# Mutating a minibinder against CarQ

The target is the RNA polymerase sigma factor CarQ from Planctomycetes bacterium Pan216.

Target sequence: MLAHQFCELYNQHRQSLFAYLYSLVTDRVTAEDLLQETSLVMWREFDQFEPGTNFLAWARQVAFNRVRECRRRRQREGMVFSEEVVRQLADERAKMDRHLQDRWDQFQQCLTKLRDQDAELIDLYYANDATAEEVCQQTGRGIHAIRKAIKRIRRSLFECVGRNLPGRASS

Starting binder sequence: SRVARTLVRELAKASPELRNRFLIFLRIYPSDPEVIYVALQAFKEFSPENRKKVIKQLEKAKEDAADSPELVATFQDIIDRARAL

In silico complex, binder last:
Amino acid sequence: MLAHQFCELYNQHRQSLFAYLYSLVTDRVTAEDLLQETSLVMWREFDQFEPGTNFLAWARQVAFNRVRECRRRRQREGMVFSEEVVRQLADERAKMDRHLQDRWDQFQQCLTKLRDQDAELIDLYYANDATAEEVCQQTGRGIHAIRKAIKRIRRSLFECVGRNLPGRASS
Amino acid sequence: SRVARTLVRELAKASPELRNRFLIFLRIYPSDPEVIYVALQAFKEFSPENRKKVIKQLEKAKEDAADSPELVATFQDIIDRARAL
Repeated sequence: MLAHQFCELYNQHRQSLFAYLYSLVTDRVTAEDLLQETSLVMWREFDQFEPGTNFLAWARQVAFNRVRECRRRRQREGMVFSEEVVRQLADERAKMDRHLQDRWDQFQQCLTKLRDQDAELIDLYYANDATAEEVCQQTGRGIHAIRKAIKRIRRSLFECVGRNLPGRASS
Repeated sequence: SRVARTLVRELAKASPELRNRFLIFLRIYPSDPEVIYVALQAFKEFSPENRKKVIKQLEKAKEDAADSPELVATFQDIIDRARAL
């Protein structure tokens, strides 16, 4: 039964999941509230968890999303922590420190791999603080064509970075 | 984090070139909390003139994302927080 399987897996990892949440926020009460909220979301979405895969990794992803939503709610409600919570997310995700540098480095490498036409377009679109209308003027293209091309370039860069991240390619 | 602080310092002193590369990077990872954090910390160090330029680019990013209410809300949140600095 899914309920029994969930309880068994959750109990095995509950302490690690709390430690993860606490590392992302400074306040123990907030971390306890987030653990409770995370467990409810995990239960509701447990049928989406693929059996035989890493439960803790999935649970941490659910927890991370709850921390982000908590931050957005508190920002909208004028809560004091928004900047500190954002900074703490970055700091408490110390493992992500390596990921940020790796993604930034790969992104810059991927920029050099763009086709000449795409590189020229992205330079025009971003390099001069130009409006979309100004880019249309300079290229002789309609705004829809420009936006479509920029969307394609962004997706290409995202995929290029993903292919070359050290967790997959670096050794 | 050291990498985030290093990026913040480089963006604060940035040539227009590096700022524009970072704006593209933010557009690749528009919901990544580490990338958003770096952006907001760097904005604190910008001159009012440079902050206005970055806000204009974020407004453009929001317009380009009009088909995604979630991205629109994300960029609006970043813009609002940048204006409050």

All structures here are computed, so every effect on binding is a prediction rather than a measurement.

## The binder's ends and loops

Step 1 makes Ser1Thr + Tyr29Phe. Binder Ser1 grazes target Asp97, and Tyr29, in a loop, rests on target Arg103 and Phe158. How does the variant compare with the starting design in affinity?

Prediction: It falls short and is dropped. Thr1 remains peripheral, while Phe29 keeps the tyrosine's partners and adds target Val161. The pose shifts, however, separating binder Leu7 from target Leu100 and binder Ile28 from target Arg154. These losses may outweigh the gain.

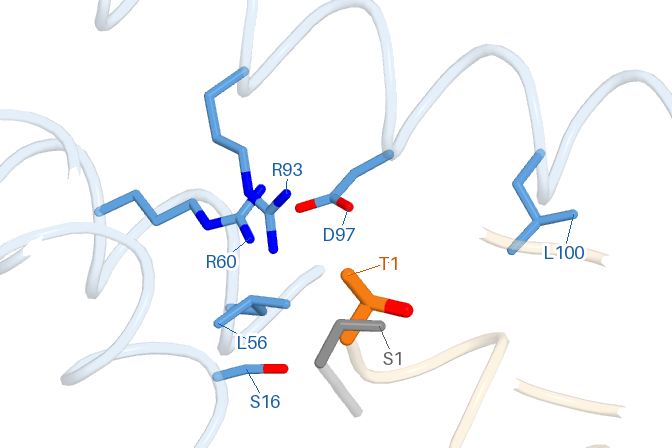
Ser1Thr with target Leu56 and Asp97; in close-ups the old side chain is gray, the new one orange and target residues blue. In every panel, a dashed line is a polar contact in that particular model; a bond that most other predictions lack is treated as absent in the text.

Step 2 makes Pro33Ala where the binder's third helix begins, a position without steady target contact. Does binding survive intact?

Prediction: No, it weakens greatly, and no reliable pose emerges. Contacts do not explain this, though proline's rigid ring may help shape the turn into the helix. Pro33 stays.

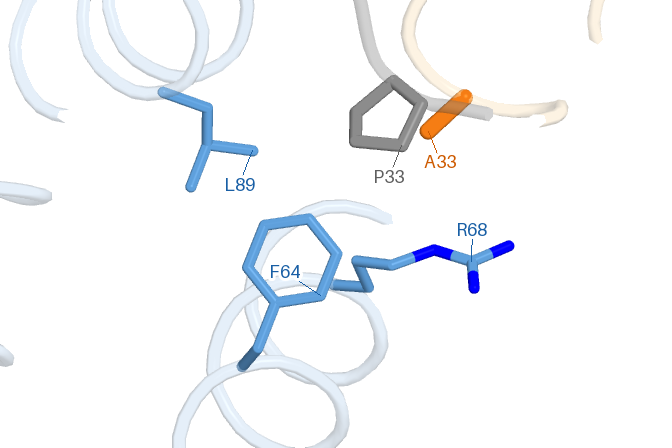
Pro33Ala with target Phe64, Arg68 and Leu89.

## Around target Tyr125, Tyr126 and Arg154

Step 3 makes Asn20Ile + Asp64Arg. Binder Asn20, in helix 2, brushes target Tyr126, Ala127 and Asn128. Asp64, in helix 4, hydrogen-bonds to target Tyr125 and forms a salt bridge with target Arg147. Is the pair positive, negative or null for affinity?

Prediction: Strongly negative, most likely, with no dependable pose, so it is discarded. Arginine would turn the attraction to target Arg147 into repulsion, although Ile20 may share the blame.

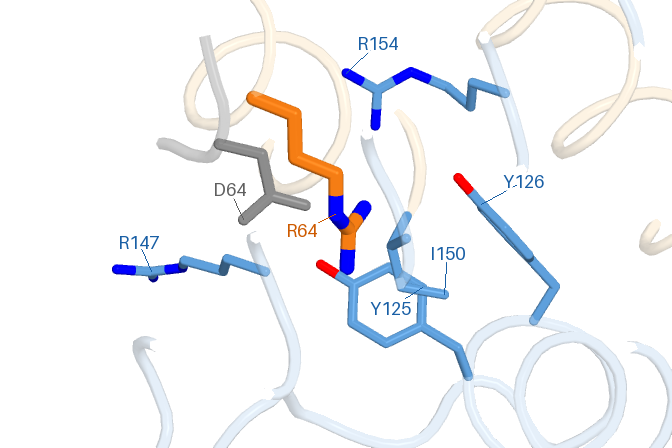
Asp64Arg with target Tyr125, Arg147 and Arg154.

Step 4 makes Arg27Thr in helix 2. Binder Arg27 lies against target Tyr126 and the similarly charged target Arg154. How does this variant compare with the starting design?

Prediction: It binds more tightly and becomes the best design so far. Thr27 still touches target Tyr126, and in the shifted pose binder Gln57 hydrogen-bonds to the backbone of target Ala130. Removing a positive charge from beside target Arg154 probably relieves repulsion.

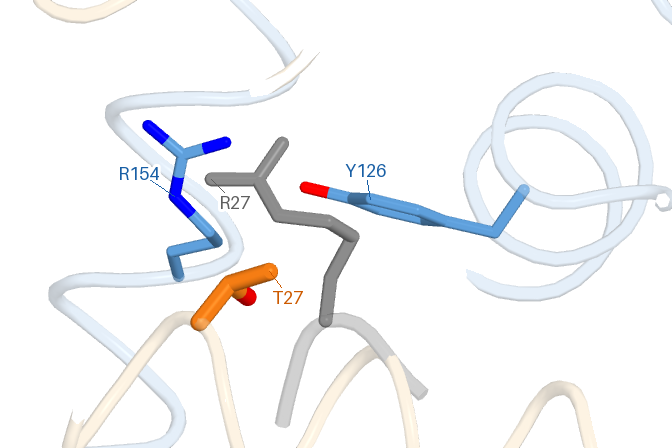
Arg27Thr with target Tyr126 and Arg154.

## Helix 2 and the patch around target Trp104

Step 5 makes Val3Thr + Phe25Met. Binder Val3, in helix 1, touches target Gln101, while Phe25 nestles among target Leu100, Arg103, Trp104 and Phe107. Does binding come through intact?

Prediction: No, it weakens, and the pair is dropped. Thr3 has no steady partner, and Met25 loses target Leu100. A flexible methionine may fill this aromatic patch less well than a flat ring, but either loss could matter.

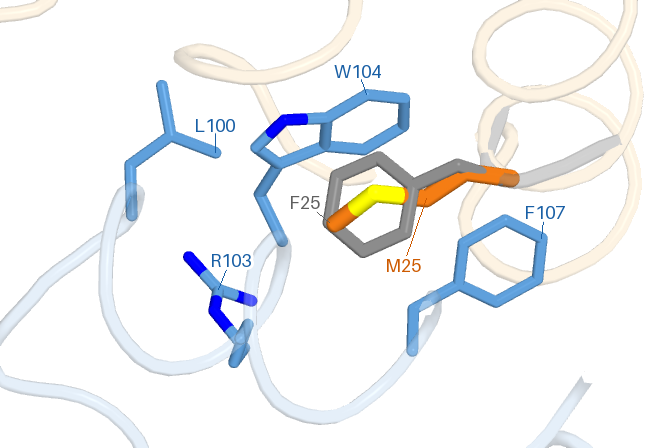
Phe25Met with target Leu100, Arg103, Trp104 and Phe107.

Step 6 makes Phe25Glu + Gln57Phe. Binder Phe25 occupies that same patch. Gln57, in helix 4, leans on target Tyr126 and hydrogen-bonds to the backbone of target Ala127 and Ala130. Is the effect on affinity positive, negative or null?

Prediction: Very negative, most likely, and the variant, which has no trustworthy pose, is set aside. Glu25 would bury a charge among largely nonpolar groups, and Phe57 cannot make glutamine's hydrogen bonds. Either could suffice.

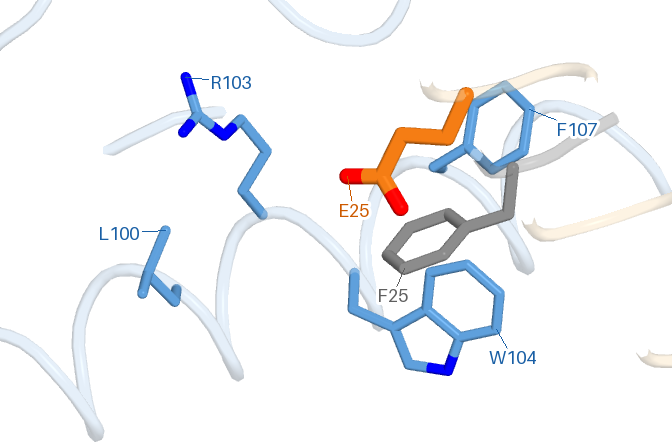
Phe25Glu with target Leu100, Arg103, Trp104 and Phe107.

Step 7 makes Val8Leu + Thr27Arg. Binder Val8, in helix 1, has no lasting target contact, and Thr27 touches target Tyr126. How does the variant measure up to the best design so far?

Prediction: It falls far short and is dropped. Arg27 again meets target Arg154. As the pose shifts, binder Arg21 gains a hydrogen bond to target Gln108, but helix 4 loses contacts with target Tyr125, Ala130 and Arg147. Repulsion probably contributes. Leu8 may too, despite lacking a steady partner, since this drop exceeds the gain in step 4.

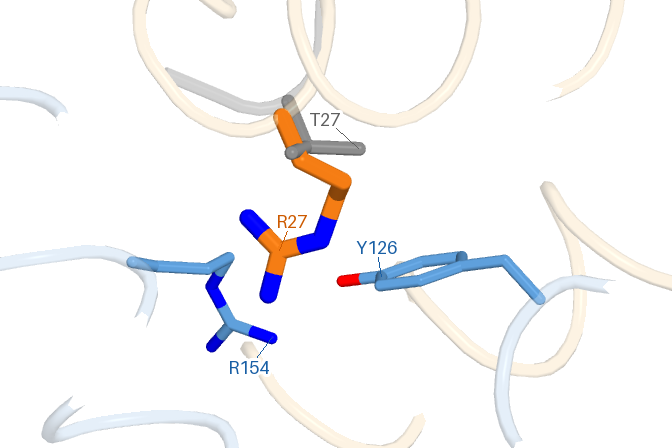
Thr27Arg with target Tyr126 and Arg154.

## Helix 4 and the target's loop at Asp129

Step 8 makes Phe22His + Lys53Glu. Binder Phe22, in helix 2, sits on target Trp104. Lys53, in helix 4, touches target Asn128 and forms a salt bridge with target Asp129. Does binding survive intact?

Prediction: Yes, and it improves, so both mutations carry forward. His22 stays on target Trp104, and Glu53 hydrogen-bonds to the backbone of target Asp129 despite their like charges. The pose shifts: binder Gln57 gives up its backbone hydrogen bonds, while binder Arg19 and Arg21 gain hydrogen bonds to target Asn128 and Gln108, respectively. The rearrangement may explain the gain, which cannot be assigned to either mutation alone.

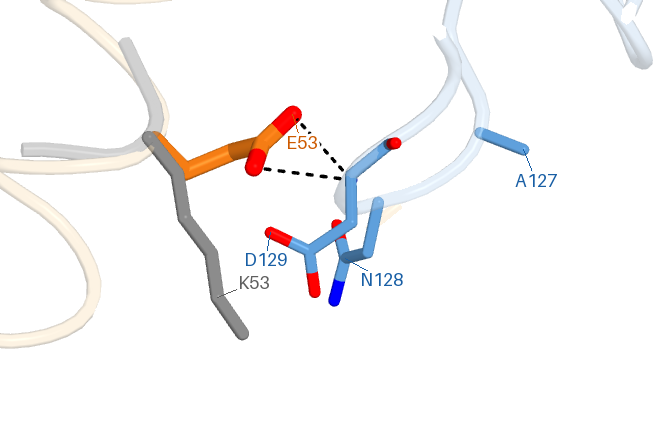
Lys53Glu with target Ala127, Asn128 and Asp129.

Step 9 makes Ile24Phe + Asp64Lys. Binder Ile24, in helix 2, fits against target Phe107 and Tyr126. Asp64 hydrogen-bonds to target Tyr125 and now pairs with both target Arg147 and Arg154. Would you rate the change positive, negative or null?

Prediction: Heavily negative, most likely, with no reliable pose, and it is discarded. As in step 3, a positive residue at position 64 would face the target's arginines. Phe24 may also crowd the neighboring rings.

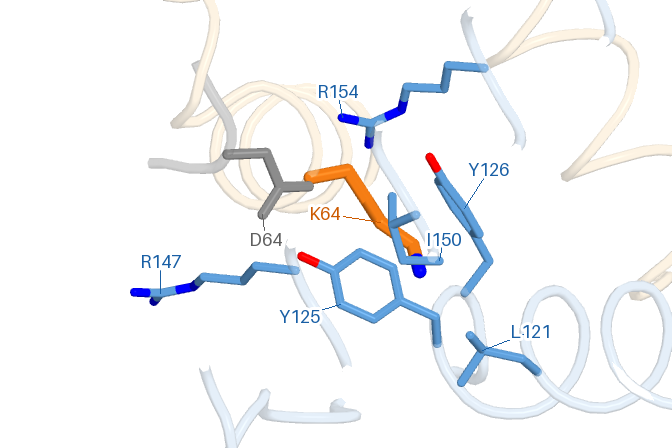
Asp64Lys with target Tyr125, Arg147 and Arg154.

Step 10 makes Ser31Asp + Glu53Lys. Binder Ser31, in a loop, has no steady partner, while Glu53 touches target Asn128 and bonds to the backbone of target Asp129. How does the variant's affinity compare with that of the best design so far?

Prediction: It is much lower, so neither mutation is kept. Asp31 finds no partner, and Lys53 touches the target's loop without forming a salt bridge. The shifted pose gains some contacts but loses binder Thr27's hydrogen bond to target Arg154 and binder Lys56's salt bridge with target Asp129. Those losses may explain the drop.

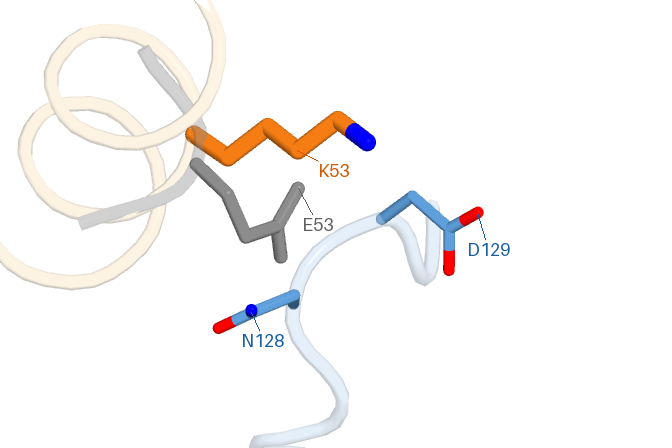
Glu53Lys with target Asn128 and Asp129.

Step 11 makes Glu53Ala alone, at the binder residue that meets target Asn128 and Asp129. Is binding preserved?

Prediction: No, it weakens, and Glu53 stays. Ala53 still touches target Asn128, but the backbone hydrogen bond disappears, and the pose shifts and again loses binder Lys56's salt bridge. Glutamate's hydrogen bond, and perhaps its positioning of Lys56, seems worth more than its repulsion costs.

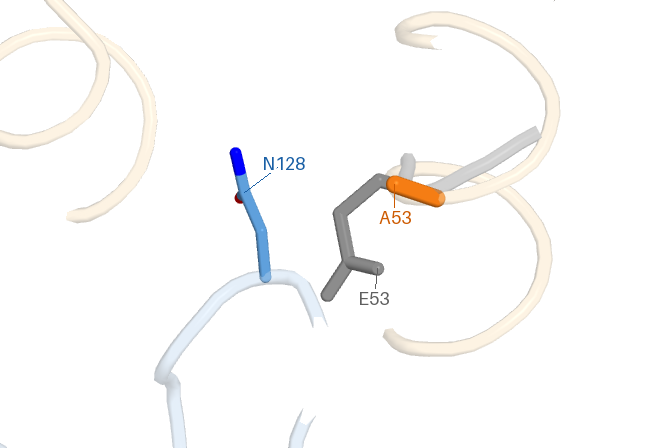
Glu53Ala with target Asn128.

## The binder's first three helices

Step 12 makes Arg2Tyr + Thr27Ile. Binder Arg2, in helix 1, has no steady contact, whereas Thr27 rests on target Arg154 and hydrogen-bonds to it. Is this positive, negative or null for affinity?

Prediction: Sharply negative, most likely, with the pose left uncertain, so the pair is dropped. Isoleucine is bulkier than threonine and lacks its hydroxyl, which may matter beside target Arg154. The share due to Tyr2 is unknown.

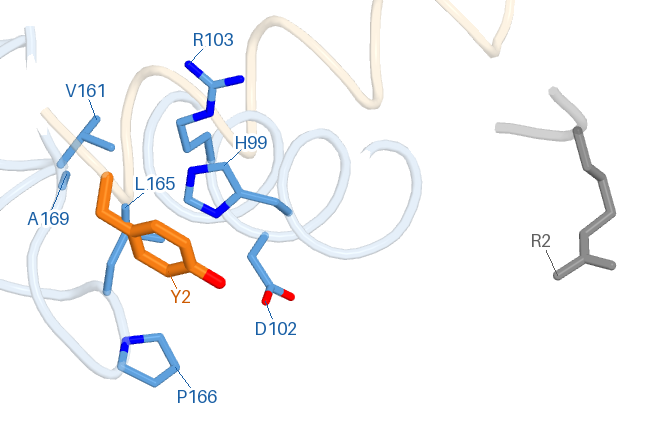
Arg2Tyr with target His99, Asp102 and Arg103.

Step 13 makes Pro33Gln + Pro69Gln, in binder helices 3 and 5. Neither proline steadily touches the target. How does the variant fare against the best design so far?

Prediction: It binds far more weakly, has no dependable pose and is discarded. Contacts offer no explanation, but together with step 2 this suggests that Pro33 supports the binder's shape.

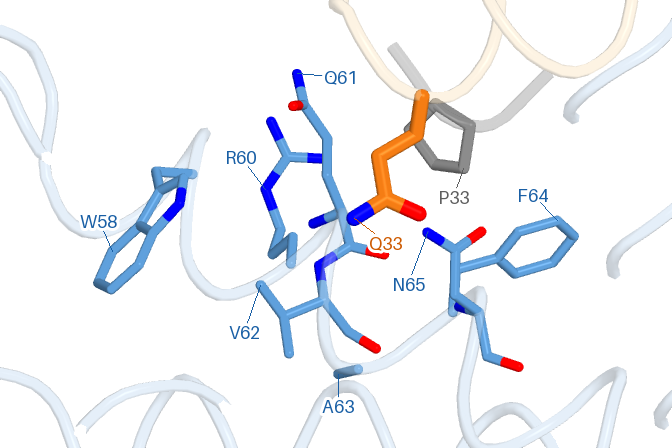
Pro33Gln with target Arg60, Gln61 and Phe64.

Step 14 makes Leu7Ile + Ile28Glu. Binder Leu7, in helix 1, touches target Leu100 and Trp104. Ile28, ending helix 2, sits among target Phe107, Arg154, Leu157 and Phe158. Does binding hold up?

Prediction: No, it weakens severely, no credible pose remains, and both are dropped. Burying glutamate in a mostly hydrophobic pocket is the likelier cause, even with target Arg154 nearby, though Ile7 is not tested separately.

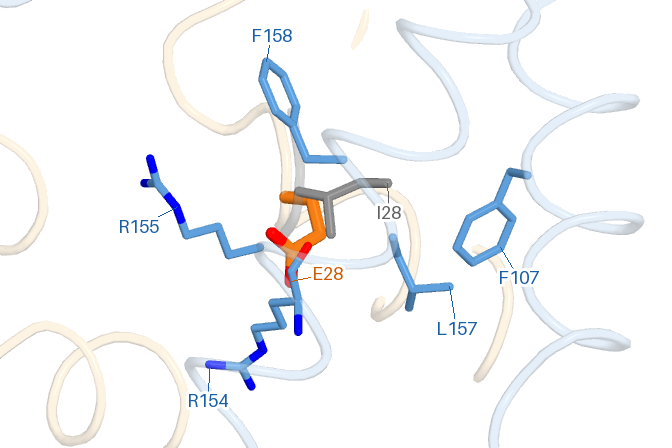
Ile28Glu with target Phe107, Arg154, Leu157 and Phe158.

Step 15 makes Asn20Trp + Val35Pro. Binder Asn20 now lies against target Tyr126 and hydrogen-bonds to its backbone. Val35, in helix 3, skims target Leu100 and Arg103. Is the pair positive, negative or null?

Prediction: Deeply negative, most likely, and without a reliable pose it is set aside. Tryptophan may be too large for asparagine's place, and proline could distort helix 3.

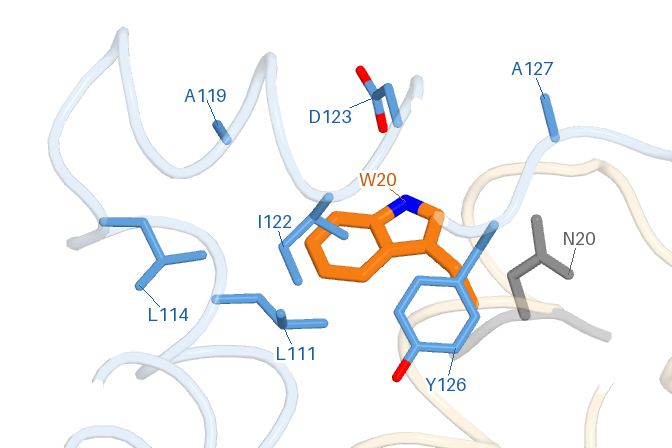
Asn20Trp with target Ile122, Tyr126 and Ala127.

## Beside target Arg147 and Arg154

Step 16 makes Tyr37Ser + Glu63Lys. Binder Tyr37, in helix 3, has no steady contact, and Glu63, in helix 4, forms a salt bridge with target Arg147. How does the variant compare with the best design so far?

Prediction: It outperforms that design, and both mutations carry forward. The pose shifts, Ser37 has no steady partner, and Lys63 lies against target Arg147 despite their like charges. These contacts do not explain the gain, which could come from either mutation.

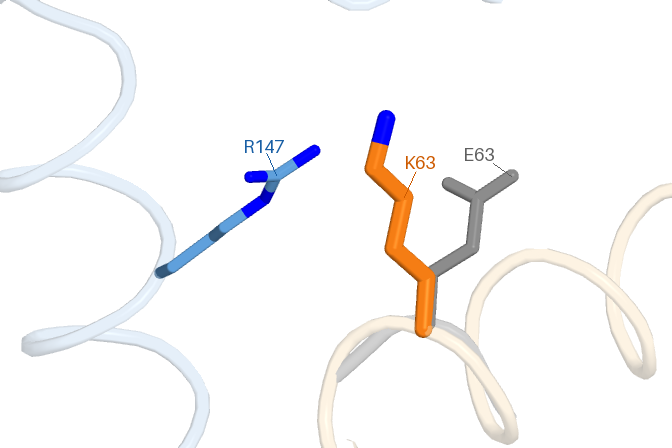
Glu63Lys with target Arg147.

Step 17 makes Thr27Arg alone. Binder Thr27 rests against target Arg154. Does binding survive intact?

Prediction: No, it weakens drastically, with no trustworthy pose, so Thr27 stays. In line with steps 4 and 7, a long, positive side chain seems poorly suited to a place beside target Arg154.

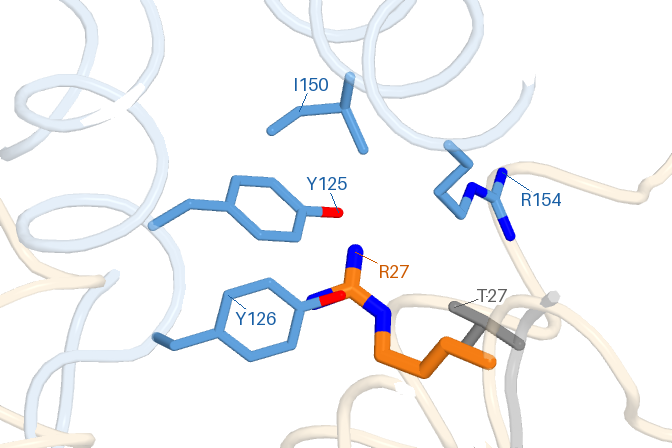
Thr27Arg with target Tyr126 and Arg154.

## What CarQ wants from a binder

The best design overall comes from step 16 and carries Phe22His + Arg27Thr + Tyr37Ser + Lys53Glu + Glu63Lys. It is predicted to bind far better than the start, through a confidently modeled interface.

Final binder sequence: SRVARTLVRELAKASPELRNRHLIFLTIYPSDPEVISVALQAFKEFSPENRKEVIKQLEKAKKDAADSPELVATFQDIIDRARAL

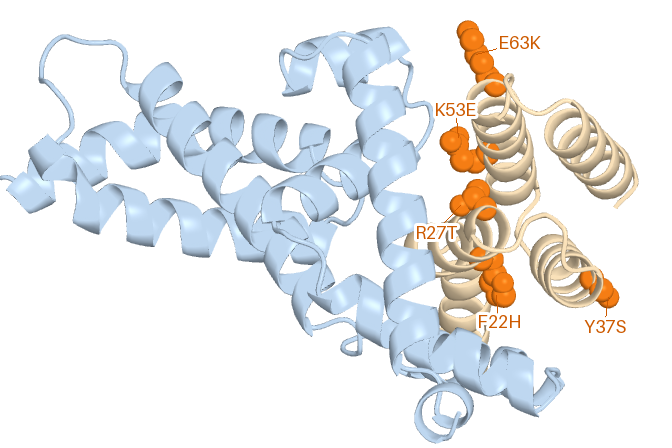
The final complex, with the target pale blue, the binder pale orange and side chains that differ from the start as orange spheres.

The predictions favor a hydrophobic center on binder helix 2: an aromatic ring at position 25 against target Leu100, Trp104 and Phe107, and branched aliphatic side chains at 24 and 28 against target Phe107, Tyr126, Leu157 and Phe158. Binder Tyr29 borders this center at target Arg103 and Phe158.

Around it, they favor a small polar residue at binder position 27 beside target Arg154, asparagine at 20 for the backbone of target Tyr126, glutamate at 53 for the backbone of target Asp129, and aspartate at 64 for target Tyr125 and Arg147. The support is firmest for positions 27 and 53, which are each mutated alone.

They disfavor acidic residues in the hydrophobic center, positive charge at binder positions 27 and 64, and replacing binder Pro33. Charge pairing alone is an unreliable guide, since the modeled design accommodates both Glu53 and Lys63 beside target residues of their own charge.